# Designing a minibinder for a TLDc domain-containing protein from Rhizophagus irregularis

Target sequence: MNNPYEFKLILRGSRYGFSPRKFHKICDYQPHTISIIKVKDSDEIFGGYNPIIWKSDHGSFGTTKDSFIFSFKNKENVEENILSRAKYEEYAICNDSNFGSAFGCYEFVLCGGDNMGAETVCYGSVGEFSKSSVEEYEVFQIMNN

Starting binder: DPILRIVRSKKNGITRIRLVLYDKNNRPVYEVSSSSSSSVSSSSSSDDDDDDDLDVLTFRLPE

Backbone model:
Amino acid sequence: MNNPYEFKLILRGSRYGFSPRKFHKICDYQPHTISIIKVKDSDEIFGGYNPIIWKSDHGSFGTTKDSFIFSFKNKENVEENILSRAKYEEYAICNDSNFGSAFGCYEFVLCGGDNMGAETVCYGSVGEFSKSSVEEYEVFQIMNN
Amino acid sequence: DPILRIVRSKKNGITRIRLVLYDKNNRPVYEVSSSSSSSVSSSSSSDDDDDDDLDVLTFRLPE
């Protein structure tokens, strides 16, 4: 039985803090990461997959066709859960030291700031959440790619 | 290409996320759970022993 892959939890916000600084200390230059947000008092989950690295830049972008963002909606809502792939690969990953996991041109930011992009250009909308409503922020790495 | 499934489940009032990798033969080869974060555990007297409401999102990982 061959298992070429495994997951490693590399960041947990409730343990290490929810700051972009902590995210970048742990996650910079780490490929194949999955970021997950749990919303307080809710079944809502938000997340994204970055197959390439993170960097502490000042608004640069990572190019990939293989990233996605997703959401699980509150179960009491009739809205469907969404998985959205990047439409414009050049802006798939947002690298900014003021934010943690971020996708598109500031349109989907999982950590830091409340600035969601005004337009959903690179990805389709998966919904939004307030950073003050974050109960947990975790980053997993898929090893052996 | 491995298949990634992101599974949201709710058991005893607790919502969990599982990340599950499947091989080309659709066999689960690895999984990890997120921490339990939403705690309404004081309602442990919930009447439902059929406990997994599962929601799944699937993505084919590139090699």
């Amino acid at each position: 039985m061959n298992n070429p892959y495994e997951f490693k939890l590399i960041l947990r916000g409730s343990r290490y803090g929810f700051s972009p600084r902590k995210f970048h200390k742990i996650c910079d230059y780490q490929p194949h990461t999955i970021s997950i947000i749990k919303v307080k008092d809710s079944d809502e989950i938000f997340g994204g997959y970055n197959p390439i690295i993170w960097k502490s830049d000042h608004g640069s972008f990572g190019t990939t066709k293989d990233s996605f963002i997703f959401s699980f909606k509150n179960k009491e809502n009739v809205e469907e859960n969404i998985l959205s792939r990047a439409k414009y690969e050049e802006y798939a990953i947002c690298n900014d030291s003021n934010f943690g996991s971020a996708f598109g041109c500031y349109e989907f930011v999982l950590c830091g700031g409340d600035n969601m992009g005004a337009e959903t250009v690179c990805y389709g909308s998966v919904g939004e959440f307030s950073k003050s409503s974050v109960e947990e922020y975790e980053v997993f790495q898929i090893m052996n790619n | 290409d491995p298949i990634l499934r992101i599974v949201r489940s709710k058991k005893n009032g607790i919502t969990r996320i599982r990340l599950v990798l499947y091989d080309k033969n659709n066999r689960p080869v690895y999984e990890v759970s997120s921490s339990s974060s939403s705690s309404v555990s004081s309602s442990s007297s919930s009447d439902d022993d059929d406990d997994d409401d599962l929601d799944v999102l699937t993505f084919r990982l590139p090699e």

All structures and binding changes here are computed predictions, unconfirmed by measurement.

## L19M + S35A + D55L

Is predicted binding better or worse with this mutant?

Prediction: Far worse. No reliable complex emerges. Binder L19 originally sits against the target's hydrophobic F7, I34, I36 and F140, while S35 is peripheral. Leucine cannot reproduce binder D55's salt bridge to target K75 or hydrogen bond to N81, though no substitution can be blamed individually.

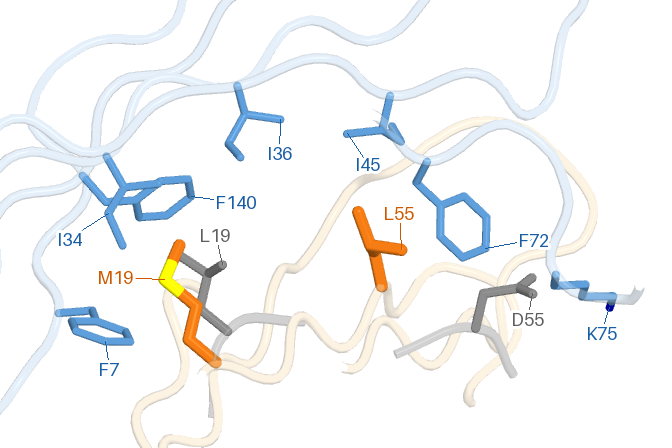
L19M and D55L near target F7, I36 and K75, with old side chains gray, new ones orange and target residues blue. Throughout, dashed lines are the polar contacts of just the one model drawn; the discussion ignores those that don't recur across predictions.

## L21P + Y30I + D55N

Does this combination do anything to modelled binding?

Prediction: Yes, it weakens it greatly, leaving the placement uncertain. Binder L21 originally contacts target Y5 and F7, and Y30 contacts E6 and F7. Proline may disrupt the second strand, and asparagine removes the charge facing target K75.

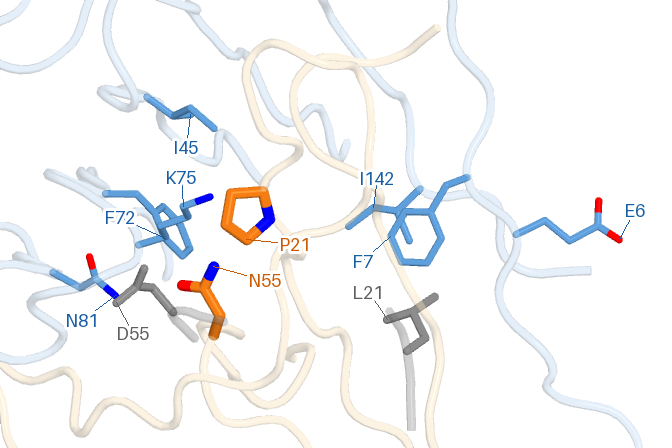
D55N and L21P near target F7, F72 and K75.

## R8L + Y30W + E63D

Gain, loss or wash?

Prediction: A large loss, with no dependable pose. Leucine cannot make binder R8's side-chain hydrogen bonds to the backbone of target D43 and K73, and tryptophan may crowd target F7. Binder E63 only grazes target Y5 beforehand.

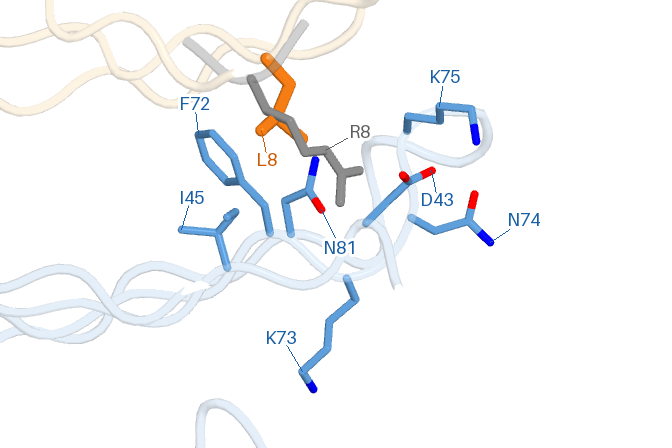
R8L near target D43, F72 and K73.

## T58V

What is the verdict on T58V?

Prediction: About neutral. Either side chain on the binder's fourth strand only brushes target L83, so losing the hydroxyl probably matters little. The starting binder remains the working design.

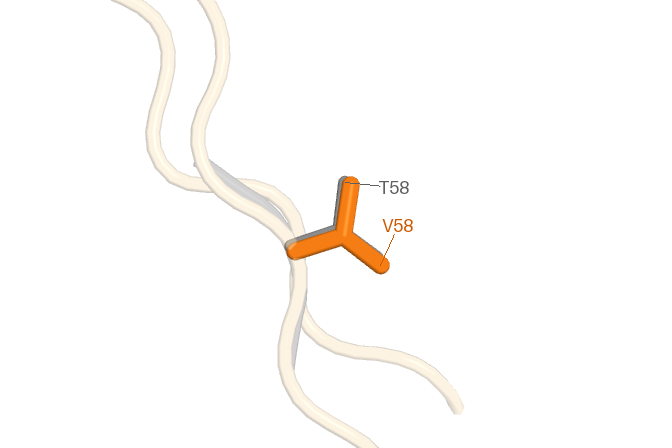
T58V, with no target residue close enough to draw.

## Y30V

Should binding get better or worse with Y30V?

Prediction: Far better. On the binder's third strand, tyrosine contacts target E6 and F7 and hydrogen-bonds to F7's backbone. Valine gives up that bond and rests against target Y5 and F7. A compact, strand-favoring side chain probably fits more easily here. This mutant becomes the working design.

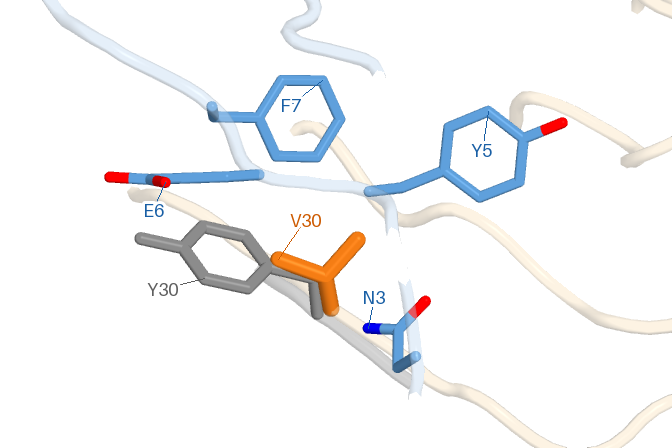
Y30V near target Y5, E6 and F7.

## S33F + D55V + F59Y

Is any effect on binding expected?

Prediction: Yes, it weakens sharply. Binder F33, like the serine, hardly reaches target F140. Y59 adds a hydrogen bond to target D66's backbone but loses L83. V55 still contacts target F72 and N81, but its missing salt bridge and hydrogen bond are a plausible cost.

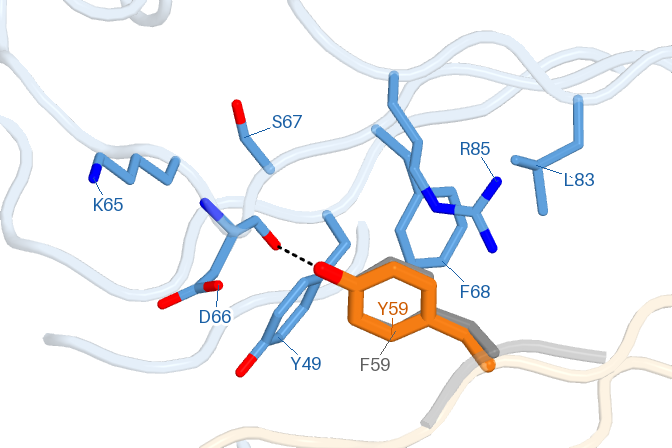
F59Y near target Y49, D66 and F68.

## S33F + S34P + F59Y

Would you expect a gain, a loss or a wash?

Prediction: A gain. Binder F33 now nestles among target I36, I37, K38, I45, E136, Y137 and E138, with a backbone hydrogen bond to E138. P34 gives up serine's contact with target F140 but may shape the loop to present the ring. Y59 bonds to target D66's backbone while retaining L83. Credit cannot be divided here, and all three substitutions join Y30V in the working design.

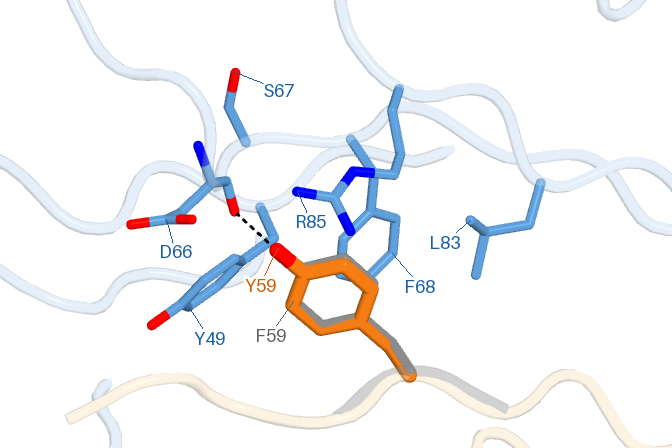
F59Y near target D66, F68 and L83.

## D51E

How is D51E expected to fare?

Prediction: Essentially neutral. Neither acidic side chain in this binder loop makes lasting contact with the target. The working design keeps D51.

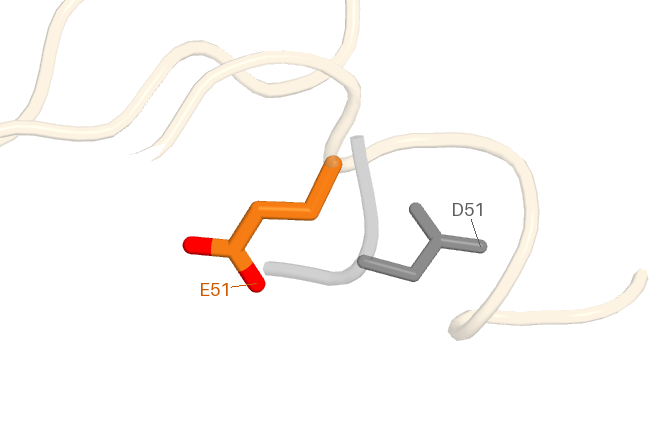
D51E, with the old binder overlaid on the new pose and no target residue close enough to draw.

## F33S + T58I + Y59H

Does modelled binding improve or worsen?

Prediction: It worsens greatly, and the binder shifts. Serine vacates the site around target I36 and I45. Binder H59 retains only target D66, while I58 picks up Y49. Losing both large rings probably loosens the hydrophobic packing.

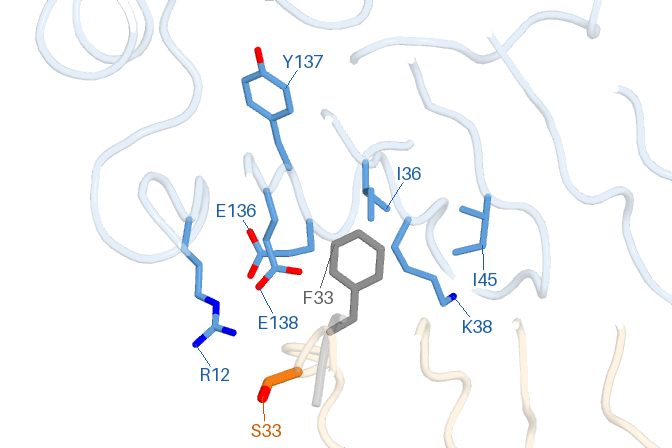
F33S near target I36, I45 and E138.

## R8K + V29T + V32T

Do these substitutions alter predicted binding?

Prediction: Yes, they weaken it substantially. Binder K8 keeps the hydrogen bond to target D43's backbone but loses arginine's bond to K73. Position 29 still skims target F7, and T32 brings a hydroxyl against nonpolar I36 and F140. Both the lost bond and the added polarity may contribute.

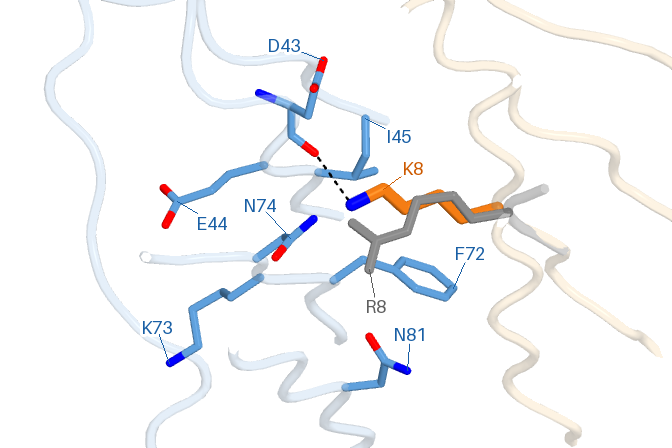
R8K near target D43, F72 and K73.

## E31S + F33A + D53E

Is this a predicted gain, loss or wash?

Prediction: A large loss. Binder position 31 stays marginal, and E53 preserves the salt bridge to target K75. Alanine loses all of F33's steady contacts, making it the likeliest cause.

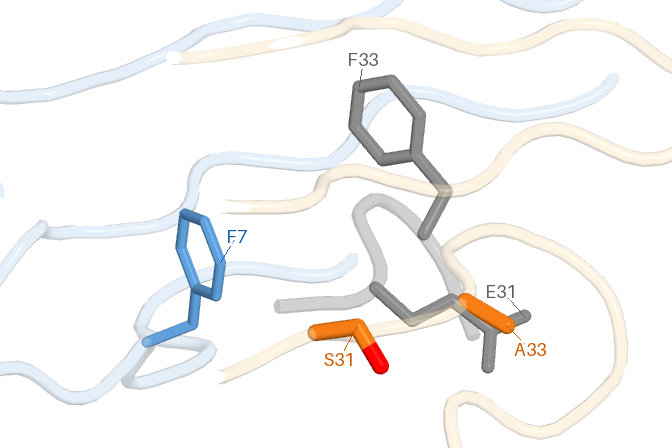
F33A and E31S with target F7, the old binder overlaid on the new pose.

## F33W

What is the computed verdict on F33W?

Prediction: Strongly detrimental. Tryptophan makes no sustained target contact, abandoning the site around target I36, I45 and Y137. Being aromatic is apparently insufficient, and the larger ring may not fit.

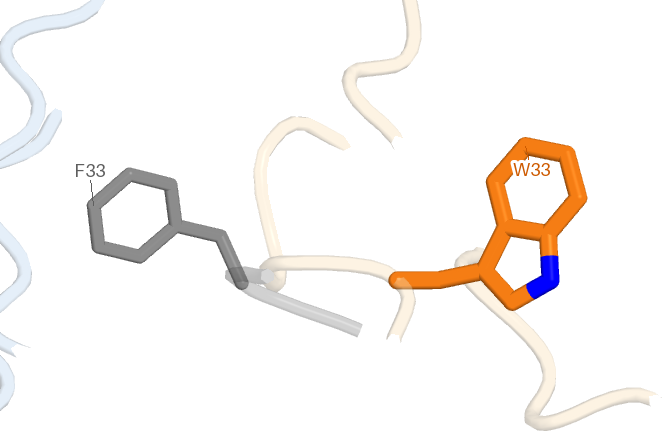
F33W, with the old binder overlaid on the new pose and no target residue close enough to draw.

## P34T

Is binding likely to be better or worse with P34T?

Prediction: Worse. Threonine gains contact with target F140, whereas proline only grazes R12 and E138. However, binder D23 and N26 lose their hold on target P4 and Y5. Proline's value probably lies in constraining the loop.

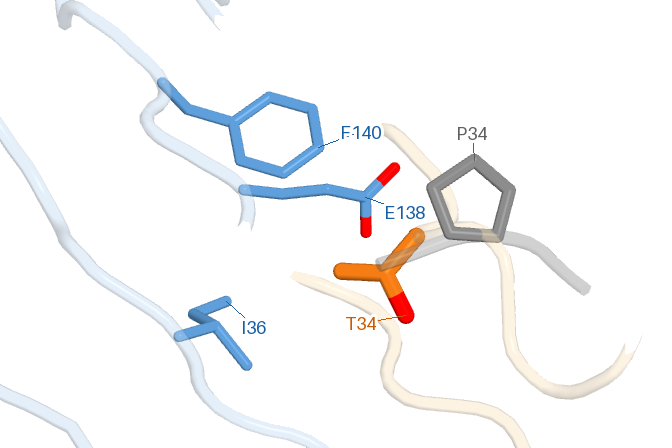
P34T near target I36, E138 and F140, with the old binder overlaid on the new pose.

## L19M + F33M + V56I

Is binding expected to change at all?

Prediction: Yes, it weakens markedly. Binder M19 keeps leucine's contacts and adds target I34, while position 56 remains barely within reach of F72. M33 finds no steady partner, suggesting that a flexible hydrophobic chain cannot replace the ring.

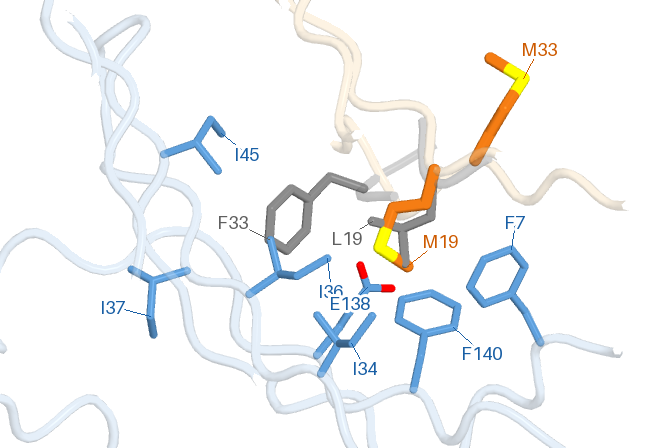
L19M and F33M near target F7, I36 and F140.

## I6V

Does I6V come out as a gain, a loss or a wash?

Prediction: A large loss. On the binder's first strand, isoleucine spans target F68, F70 and F72. Valine no longer reaches F68, and binder L57 loses target I82. One carbon less apparently leaves this aromatic patch underfilled.

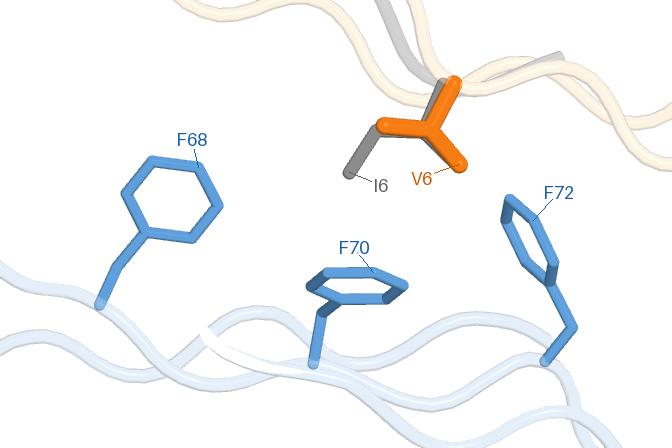
I6V near target F68, F70 and F72.

## V30F

What verdict do you expect on V30F?

Prediction: Very detrimental. In the working design, valine contacts target F7 and F140, and so does phenylalanine. Yet binder N26 loses target P4 and Y5, and F33 loses Y137. As with the original tyrosine, bulk here may disturb the surrounding fit.

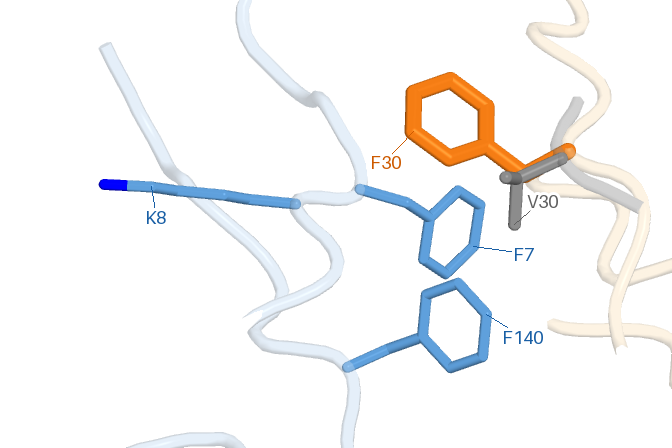
V30F near target F7, K8 and F140.

## V32T

Will modelled binding be better or worse with V32T?

Prediction: Worse. This third-strand position keeps target F140 but trades I36 for F7, and binder D23 and N26 lose their contacts with target P4 and Y5. Threonine resembles valine in shape, so its hydroxyl probably suits this nonpolar surface poorly.

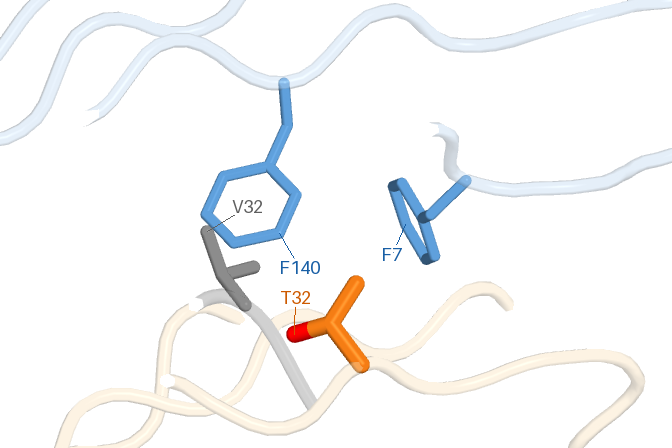
V32T near target F7 and F140, with the old binder overlaid on the new pose.

## L4M + L19K + L61F

Does this mutant affect computed binding?

Prediction: Yes, it weakens it severely, and no credible complex forms. Beforehand, binder L4 contacts target F7, I34 and F68, and L61 contacts Y49. Lysine at 19 would put a charge against target F7, I36 and F140, a plausible but unisolated cause.

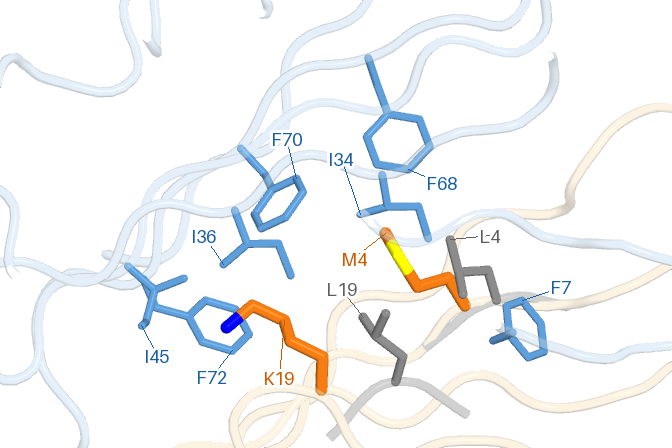
L19K and L4M near target F7, I36 and F68.

## What this target wants

The best design carries Y30V + S33F + S34P + F59Y. It is predicted to bind far better than the starting binder, with a confidently modelled interface.

Final binder: DPILRIVRSKKNGITRIRLVLYDKNNRPVVEVFPSSSSSVSSSSSSDDDDDDDLDVLTYRLPE

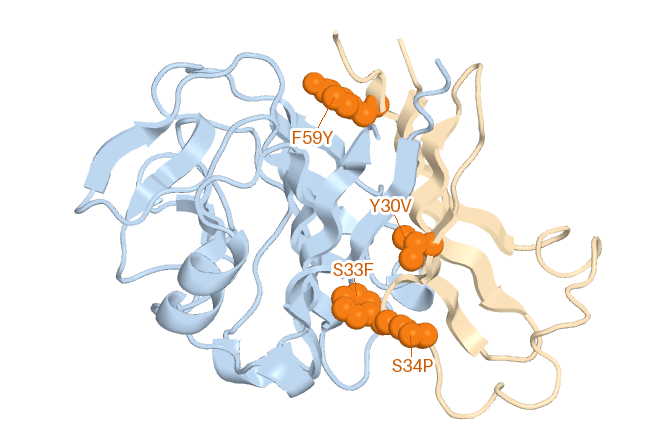
The final complex, with the target pale blue, the binder pale orange and side chains differing from the start as orange spheres.

The predictions favor closely fitted hydrophobic side chains on the binder: isoleucine at 6 against target F68, F70 and F72, and valines at 30 and 32 against target F7, I36 and F140. They also favor phenylalanine at 33 beside target I36 and I45, followed by proline at 34. Binder L4, L19, L21, L57 and Y59 complete the packing, although none is tested alone.

Among polar contacts, the models support keeping binder R8 for the backbone of target D43 and K73, and D55 for target K75 and N81, though this evidence comes only from combined substitutions. Binder positions 51 and 58 tolerate the conservative changes tried.

The predictions argue against shortening binder I6, placing an aromatic ring at 30, adding polarity at 32, or replacing F33 or P34.